# Antibody Fv mutations against Pseudomonas prophage PSSB64-02 Orf10

The target is Orf10 of the putative Pseudomonas prophage PSSB64-02: MAFGLRTFGADGALQINENSFTMRVVFTTVVDRSGWTLDGTFTGSGYRQWAVDGKPGNCTACLIPIGSFSDNTTQYETEMLDGVVRVYNYNRGFPAGKVLANVSSMRLLVVRFA

The starting Fv, numbered sequentially along each chain, is: VH: EVQLVQSGAEVKKPGASVKVSCKASGYTFRIYFHHWVRQAPGQGLEWIGYILPFDDKTTYRRKFQGRVTMTADTSTSTVYMELSSLRSEDTAVYYCARSLEDGYTLAYWGQGTLVTVSS VL: DVQVTQSPSSLSASVGDRVTITCRSSQSVLEFFGLPLFSWYLHKPGKAPQLLIYEASTRASGVPDRFSGSGSGTDFTLTISSLQPEDFATYYCQQYEDNTITFGQGTKVEIK

Predicted structure:
Amino acid sequence: MAFGLRTFGADGALQINENSFTMRVVFTTVVDRSGWTLDGTFTGSGYRQWAVDGKPGNCTACLIPIGSFSDNTTQYETEMLDGVVRVYNYNRGFPAGKVLANVSSMRLLVVRFA
Amino acid sequence: EVQLVQSGAEVKKPGASVKVSCKASGYTFRIYFHHWVRQAPGQGLEWIGYILPFDDKTTYRRKFQGRVTMTADTSTSTVYMELSSLRSEDTAVYYCARSLEDGYTLAYWGQGTLVTVSS
Amino acid sequence: DVQVTQSPSSLSASVGDRVTITCRSSQSVLEFFGLPLFSWYLHKPGKAPQLLIYEASTRASGVPDRFSGSGSGTDFTLTISSLQPEDFATYYCQQYEDNTITFGQGTKVEIK
Repeated sequence: MAFGLRTFGADGALQINENSFTMRVVFTTVVDRSGWTLDGTFTGSGYRQWAVDGKPGNCTACLIPIGSFSDNTTQYETEMLDGVVRVYNYNRGFPAGKVLANVSSMRLLVVRFA
Repeated sequence: EVQLVQSGAEVKKPGASVKVSCKASGYTFRIYFHHWVRQAPGQGLEWIGYILPFDDKTTYRRKFQGRVTMTADTSTSTVYMELSSLRSEDTAVYYCARSLEDGYTLAYWGQGTLVTVSS
Repeated sequence: DVQVTQSPSSLSASVGDRVTITCRSSQSVLEFFGLPLFSWYLHKPGKAPQLLIYEASTRASGVPDRFSGSGSGTDFTLTISSLQPEDFATYYCQQYEDNTITFGQGTKVEIK
């Protein structure tokens, strides 16, 4: 007889059960002005990246502000790639108004979910 | 230590192609931009293009577009530059270089490869 | 295409002299986090180029204090405060723009 917790998504699919992997932080760092790469998408656009043991299918990334924050200084976008996590200083999903985030200190977390 | 070791000198005839290699060591090969720069006799430095091995993204200076192909082999940590339809004005020392994290500051250089094109 | 013009094309100087080399870009140089995307290199015959200055004014690792860079917009300057015998070389500036790199034509520094 197994015991545990089961959770279900909006479509009714099983998400977590007694046999699921738990979520855990596998990488964290402070994102500041150093180490950025220009990506050439538009003037001043770029990313910062780190090697991590993870991929899109088993990890996700998020950013947490350190200290004060605002719409223009903390709106970074993260991307999980095979073996690499990136943080962009612009929002790739909104082609109009290519607005660069000003760099404020942020804590990056990479979370393993599978 | 970061090292870039290039293949040896080549002598080619006009119309041929040349492929120069640059073997990298001492760093995570696939996440850095690798550039090619040449210097013809009596001339200044001329940027040719780059490759990012992570996704094989390349950019070439317009004058070389159509004649240059850059490739990367992650299993051997080696980048290649192939220049086709060679002319005498392609005689030069060809350098590979790795950028800093910024993608454009050329901090580490190979020793250079002399390519001579003569009839 | 962006053009970068160095001045002078060549110069002769003595050990101990202050040397100044300028570059002018045909367009305002792009800044990234407030720092210009502009670099300086040293190149001696038979050797690979060597990075000296990047971000207009930041010395690369191992570069002596006598080398300094400054500038913004379209005008950039490399200064050697006290020329040494090993500084005999050709100097190049570099601008990044639109995923491409453009070098100046070079300044040959000859020691008298």

All structures and outcomes here come from computational prediction, not from laboratory measurement.

## VH F54N / VL L37F

VH F54 rests against target L81 and V84, and VL L37 against target L38. With both mutated, predicted binding is far weaker. No reliable binding pose emerges. Asparagine probably suits the hydrophobic L81 and V84 patch poorly, though either mutation could be responsible.

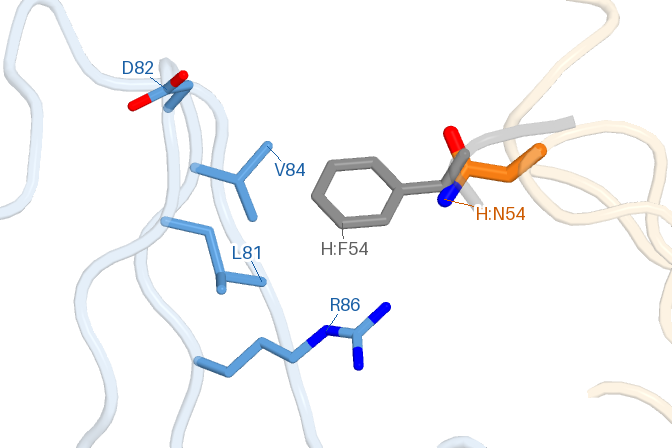
VH F54N near target L81, D82, V84 and R86, with the old side chain gray, the new one orange and target residues blue. Dashes in these pictures mark polar contacts in a single prediction; the discussion ignores those that don't recur across predictions.

## VH Y104P

VH Y104, in CDR-H3, lies against target L38. Proline here is computed to be strongly unfavorable. The Fv can no longer be placed with confidence. Proline removes the aromatic ring and restricts the backbone, so it may distort the loop.

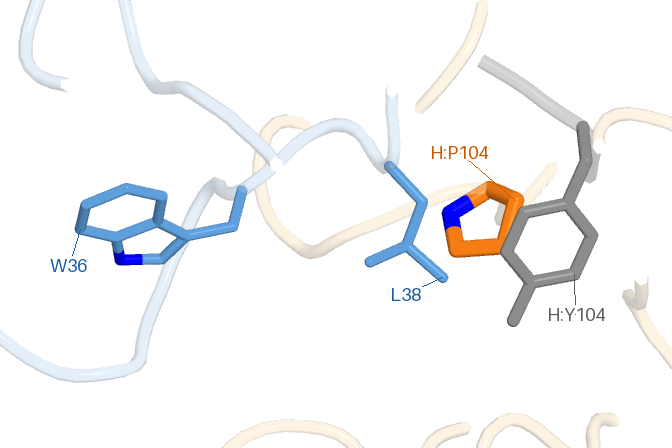
VH Y104P beside target W36 and L38.

## VH E101R / VL Y96D

VH E101 touches target G35 and hydrogen-bonds through its backbone to T37, while VL Y96 contacts target L38. This design is a much poorer predicted binder. Its pose is uncertain, but reversing a CDR-H3 charge and placing a carboxylate near a leucine are both plausible costs.

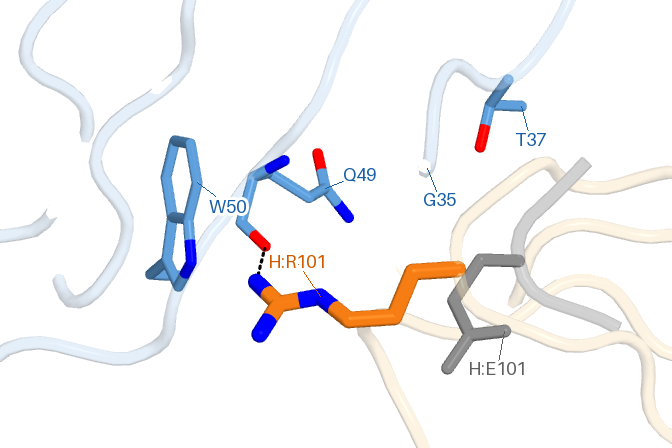
VH E101R with target G35, T37, Q49 and W50.

## VL L37I / VL Y96R

VL L37 in CDR-L1 and VL Y96 in CDR-L3 both meet target L38. Predicted binding is far weaker, so the starting Fv remains the parent sequence. There is no dependable pose to inspect. A charge at VL 96 may suit this nonpolar spot poorly, although isoleucine's different branching could also matter.

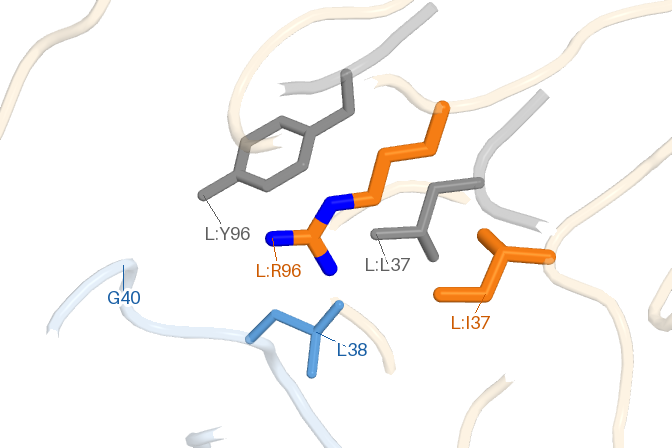
VL Y96R and VL L37I near target L38 and G40.

## VL F32L

VL F32, in CDR-L1, sits against target W36 and L38. Leucine gives stronger predicted binding, and this design becomes the parent sequence.

VL L32 keeps both contacts and adds target G44. Elsewhere, VH T28 now meets target A51, VH D102 meets target G35, and VL F33 reaches target N89. Hydrogen bonds from VH K57 and VH D102 to the backbone of target D39 and L38, respectively, disappear, as does VH Y104 packing against L38. The smaller hydrophobic side chain seems to let the whole Fv settle differently.

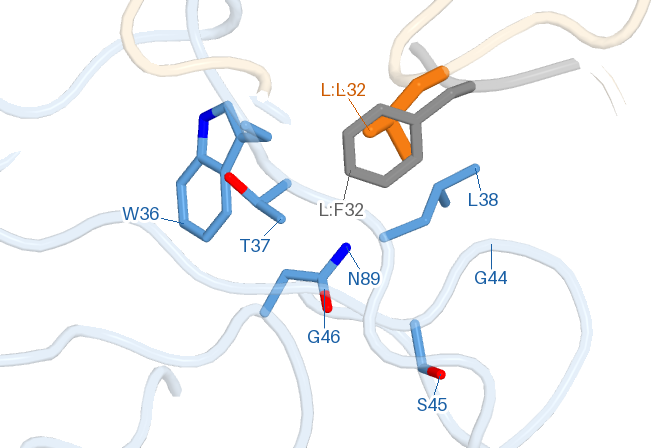
VL F32L among target W36, T37, L38, G44 and N89.

## VL F33L / VL Y96A

VL F33 contacts target R33, W36, N89 and V103, whereas VL Y96 now only grazes target L38. The pair is computed to be unfavorable.

VL L33 retains just target R33 and W36, and VL A96 makes no lasting contact. VL L32 trades target G44 for T37, and VL E55 gains packing against target S34. Leucine probably fills the site less fully than an aromatic ring, but its effect is not isolated.

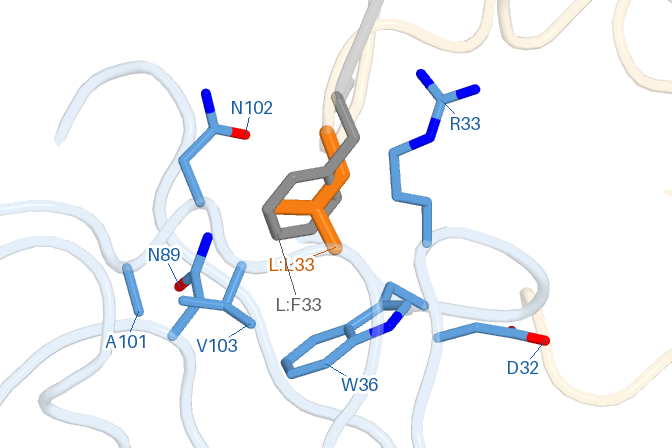
VL F33L with target R33, W36, N89 and V103.

## VL L35H / VL Y54N

VL L35 lies across target R33 and S34, and the framework residue VL Y54 brushes S34. The result is a poorer predicted binder. VL H35 keeps only target R33, VL N54 has no stable contact, and VL E55 loses its hydrogen bond to target S34. A looser fit around that serine may explain the decline.

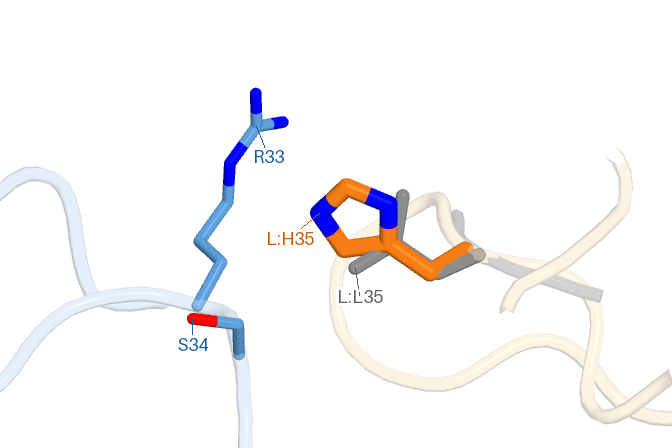
VL L35H beside target R33 and S34.

## VH D55E / VH E101Q

VH D55, in CDR-H2, has no consistent target contact, and VH E101 offers only its backbone hydrogen bond to target T37. Together the mutations are computed to be favorable, and both enter the parent sequence.

VH E55 forms a salt bridge with target R86, probably thanks to its extra length. VH Q101 keeps the T37 bond, hydrogen-bonds to target R48 and the Q49 backbone, and packs against W50. Unlike a carboxylate, its amide can both donate and accept hydrogen bonds, which may suit this site. Either mutation could account for the gain.

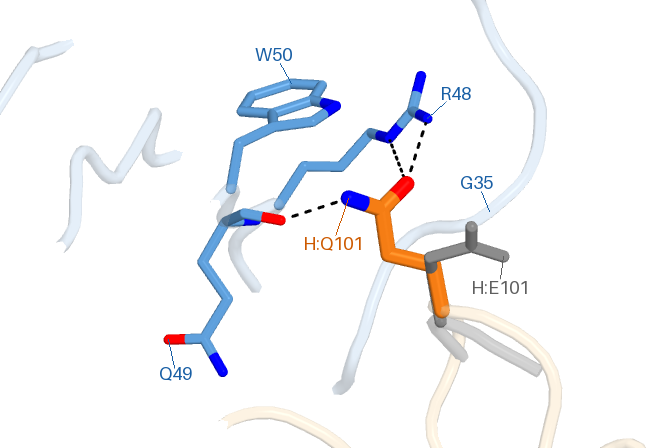
VH E101Q with target G35, R48, Q49 and W50.

## VH Q101Y / VH D102W

VH Q101 engages target T37, R48, Q49 and W50. Its neighbor VH D102 touches target G35 and bonds through its backbone to T37. Predicted binding is much weaker with the two aromatics. The model finds no convincing pose, perhaps because the rings crowd CDR-H3 and cannot replace the amide's hydrogen bonds.

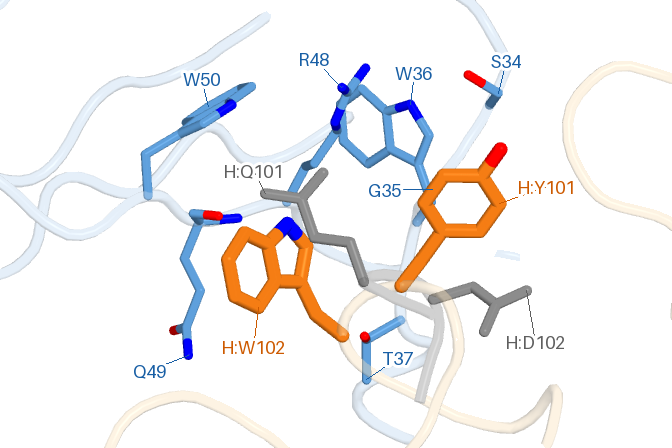
VH D102W and VH Q101Y near target G35, T37, R48, Q49 and W50.

## VH I31Q / VH F54V

VH I31, in CDR-H1, contacts target W50 and A51 and makes a backbone hydrogen bond to Q49. VH F54 covers target L81 and V84. This combination is computed to be highly unfavorable. Its placement is unreliable, but one more polar and one smaller side chain could each weaken hydrophobic packing on the target's strands.

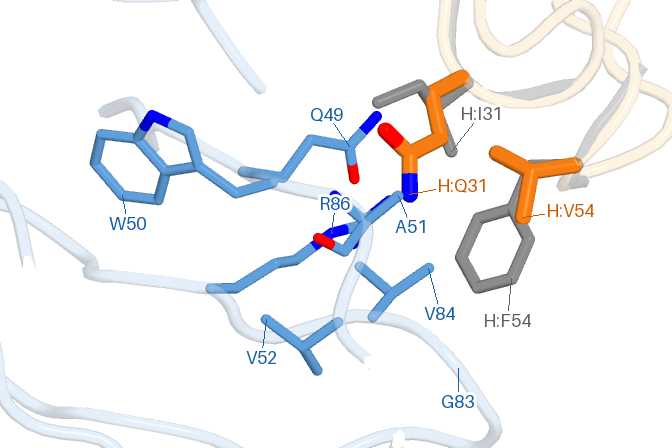
VH I31Q and VH F54V, laid onto the earlier design's pose, with target Q49, W50, A51, V84 and R86.

## VH F33L / VH L52S

VH F33 leans on target T37, and VH L52 only skims target Y47 and Q49. Predicted binding is essentially unchanged, and the parent sequence is retained. Neither new residue holds a steady contact, suggesting that the original contacts contribute little.

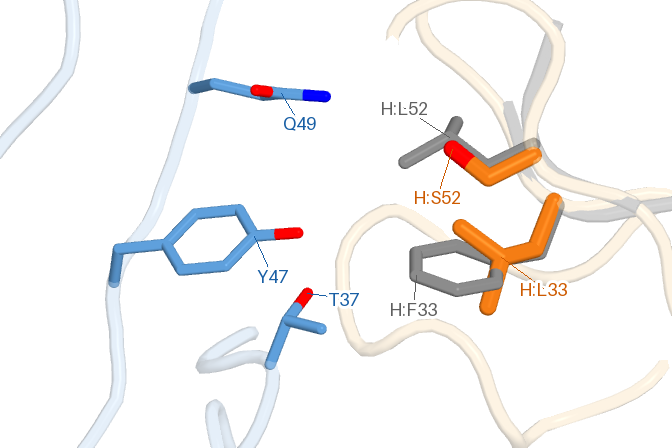
VH F33L and VH L52S near target T37, Y47 and Q49.

## VH L52F / VL F33Y

VH L52 has marginal contact with target Y47 and Q49, while VL F33 nestles among target R33, W36, N89, A101, N102 and V103. This design is a better predicted binder, and both mutations are carried forward.

VL Y33 packs against target R33, W36 and V103 and hydrogen-bonds to the A101 backbone. VH F52 only grazes target Y47, Q49 and R86, but VH F54 gains packing against R86. VL L32, L37 and Y96 all lose their packing on target L38. Adding a hydroxyl while keeping the ring is a plausible benefit, though VH F52 may help indirectly.

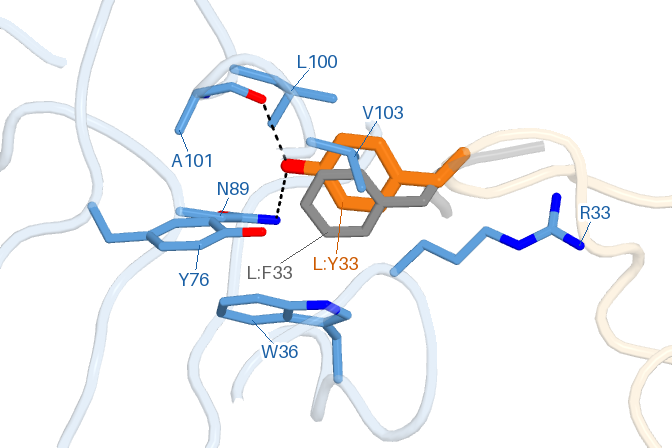
VL F33Y among target R33, W36, N89, A101 and V103.

## VH Q101Y / VL E55Y

VH Q101 hydrogen-bonds to target T37, R48 and Q49 and packs against R48 and W50. VL E55, in CDR-L2, touches and hydrogen-bonds to target S34. With two tyrosines, predicted binding is far weaker.

VH Y101 keeps target T37 and W50 but loses R48 and Q49, and VH I31 stops packing against W50. VL Y55 still touches target S34 but bonds to the G35 backbone instead, while VL Y96 regains target L38. Losing the glutamine's hydrogen bonds is the likeliest cost, although VL E55Y may contribute.

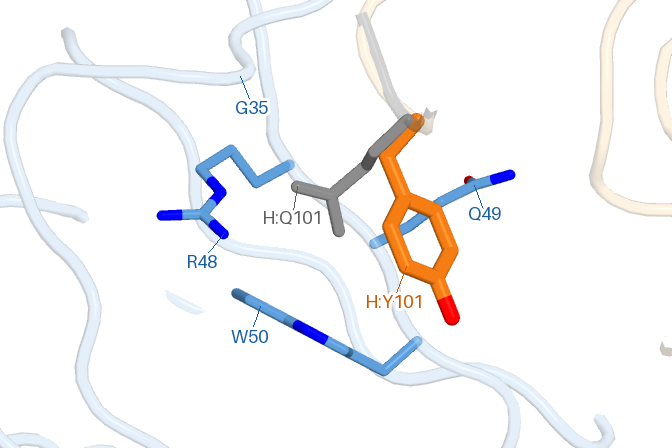
VH Q101Y with target G35, R48, Q49 and W50.

## VH F54W / VL L35G

VH F54 contacts target L81, V84 and R86, and VL L35 covers target R33 and S34. The design is a far poorer predicted binder, so the parent sequence stands. No trustworthy pose results. Tryptophan may be too large for the patch, while glycine removes a packing side chain and may loosen CDR-L1.

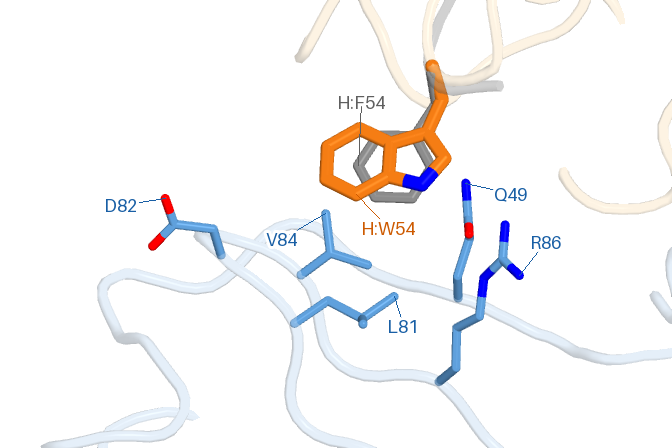
VH F54W, laid onto the earlier design's pose, near target L81, D82, V84 and R86.

## VH D55E / VH E101Q / VH L52F / VL F32L / VL F33Y

The best design overall carries these five mutations and is a far better predicted binder than the starting Fv, with a confidently modelled interface.

Its sequence is: VH: EVQLVQSGAEVKKPGASVKVSCKASGYTFRIYFHHWVRQAPGQGLEWIGYIFPFEDKTTYRRKFQGRVTMTADTSTSTVYMELSSLRSEDTAVYYCARSLQDGYTLAYWGQGTLVTVSS VL: DVQVTQSPSSLSASVGDRVTITCRSSQSVLELYGLPLFSWYLHKPGKAPQLLIYEASTRASGVPDRFSGSGSGTDFTLTISSLQPEDFATYYCQQYEDNTITFGQGTKVEIK

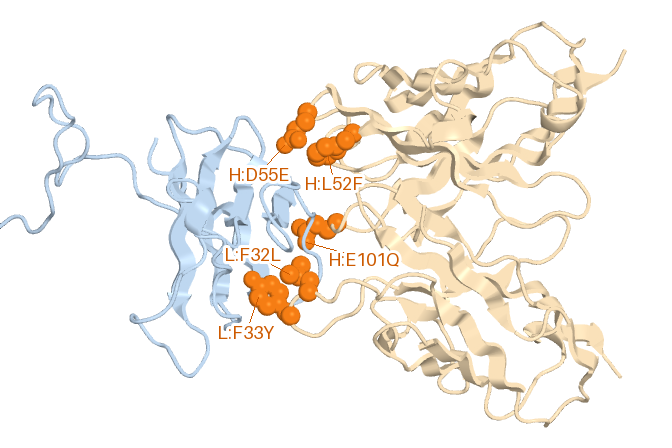
The final complex, with the target pale blue, the binder pale orange and side chains that differ from the start as orange spheres.

Along the target's strands, the predictions favor glutamine at VH 101 to engage target R48, Q49 and W50, and glutamate at VH 55 to reach target R86. They also favor keeping hydrophobic VH I31 against target W50 and A51, and VH F54 against target L81 and V84.

On the target's loops, they favor leucine over phenylalanine at VL 32 and an aromatic ring at VL 33, where tyrosine can bond to the target A101 backbone. Nonpolar VL L35 and hydrogen-bonding VL E55 hold target S34. VH 33 and VH 52 appear more tolerant.

The predictions disfavor proline at VH 104. They also disfavor designs with arginine or tyrosine at VH 101, a charge at VL 96, or replacements for VH F54 or VL L35, though that evidence comes only from paired mutations.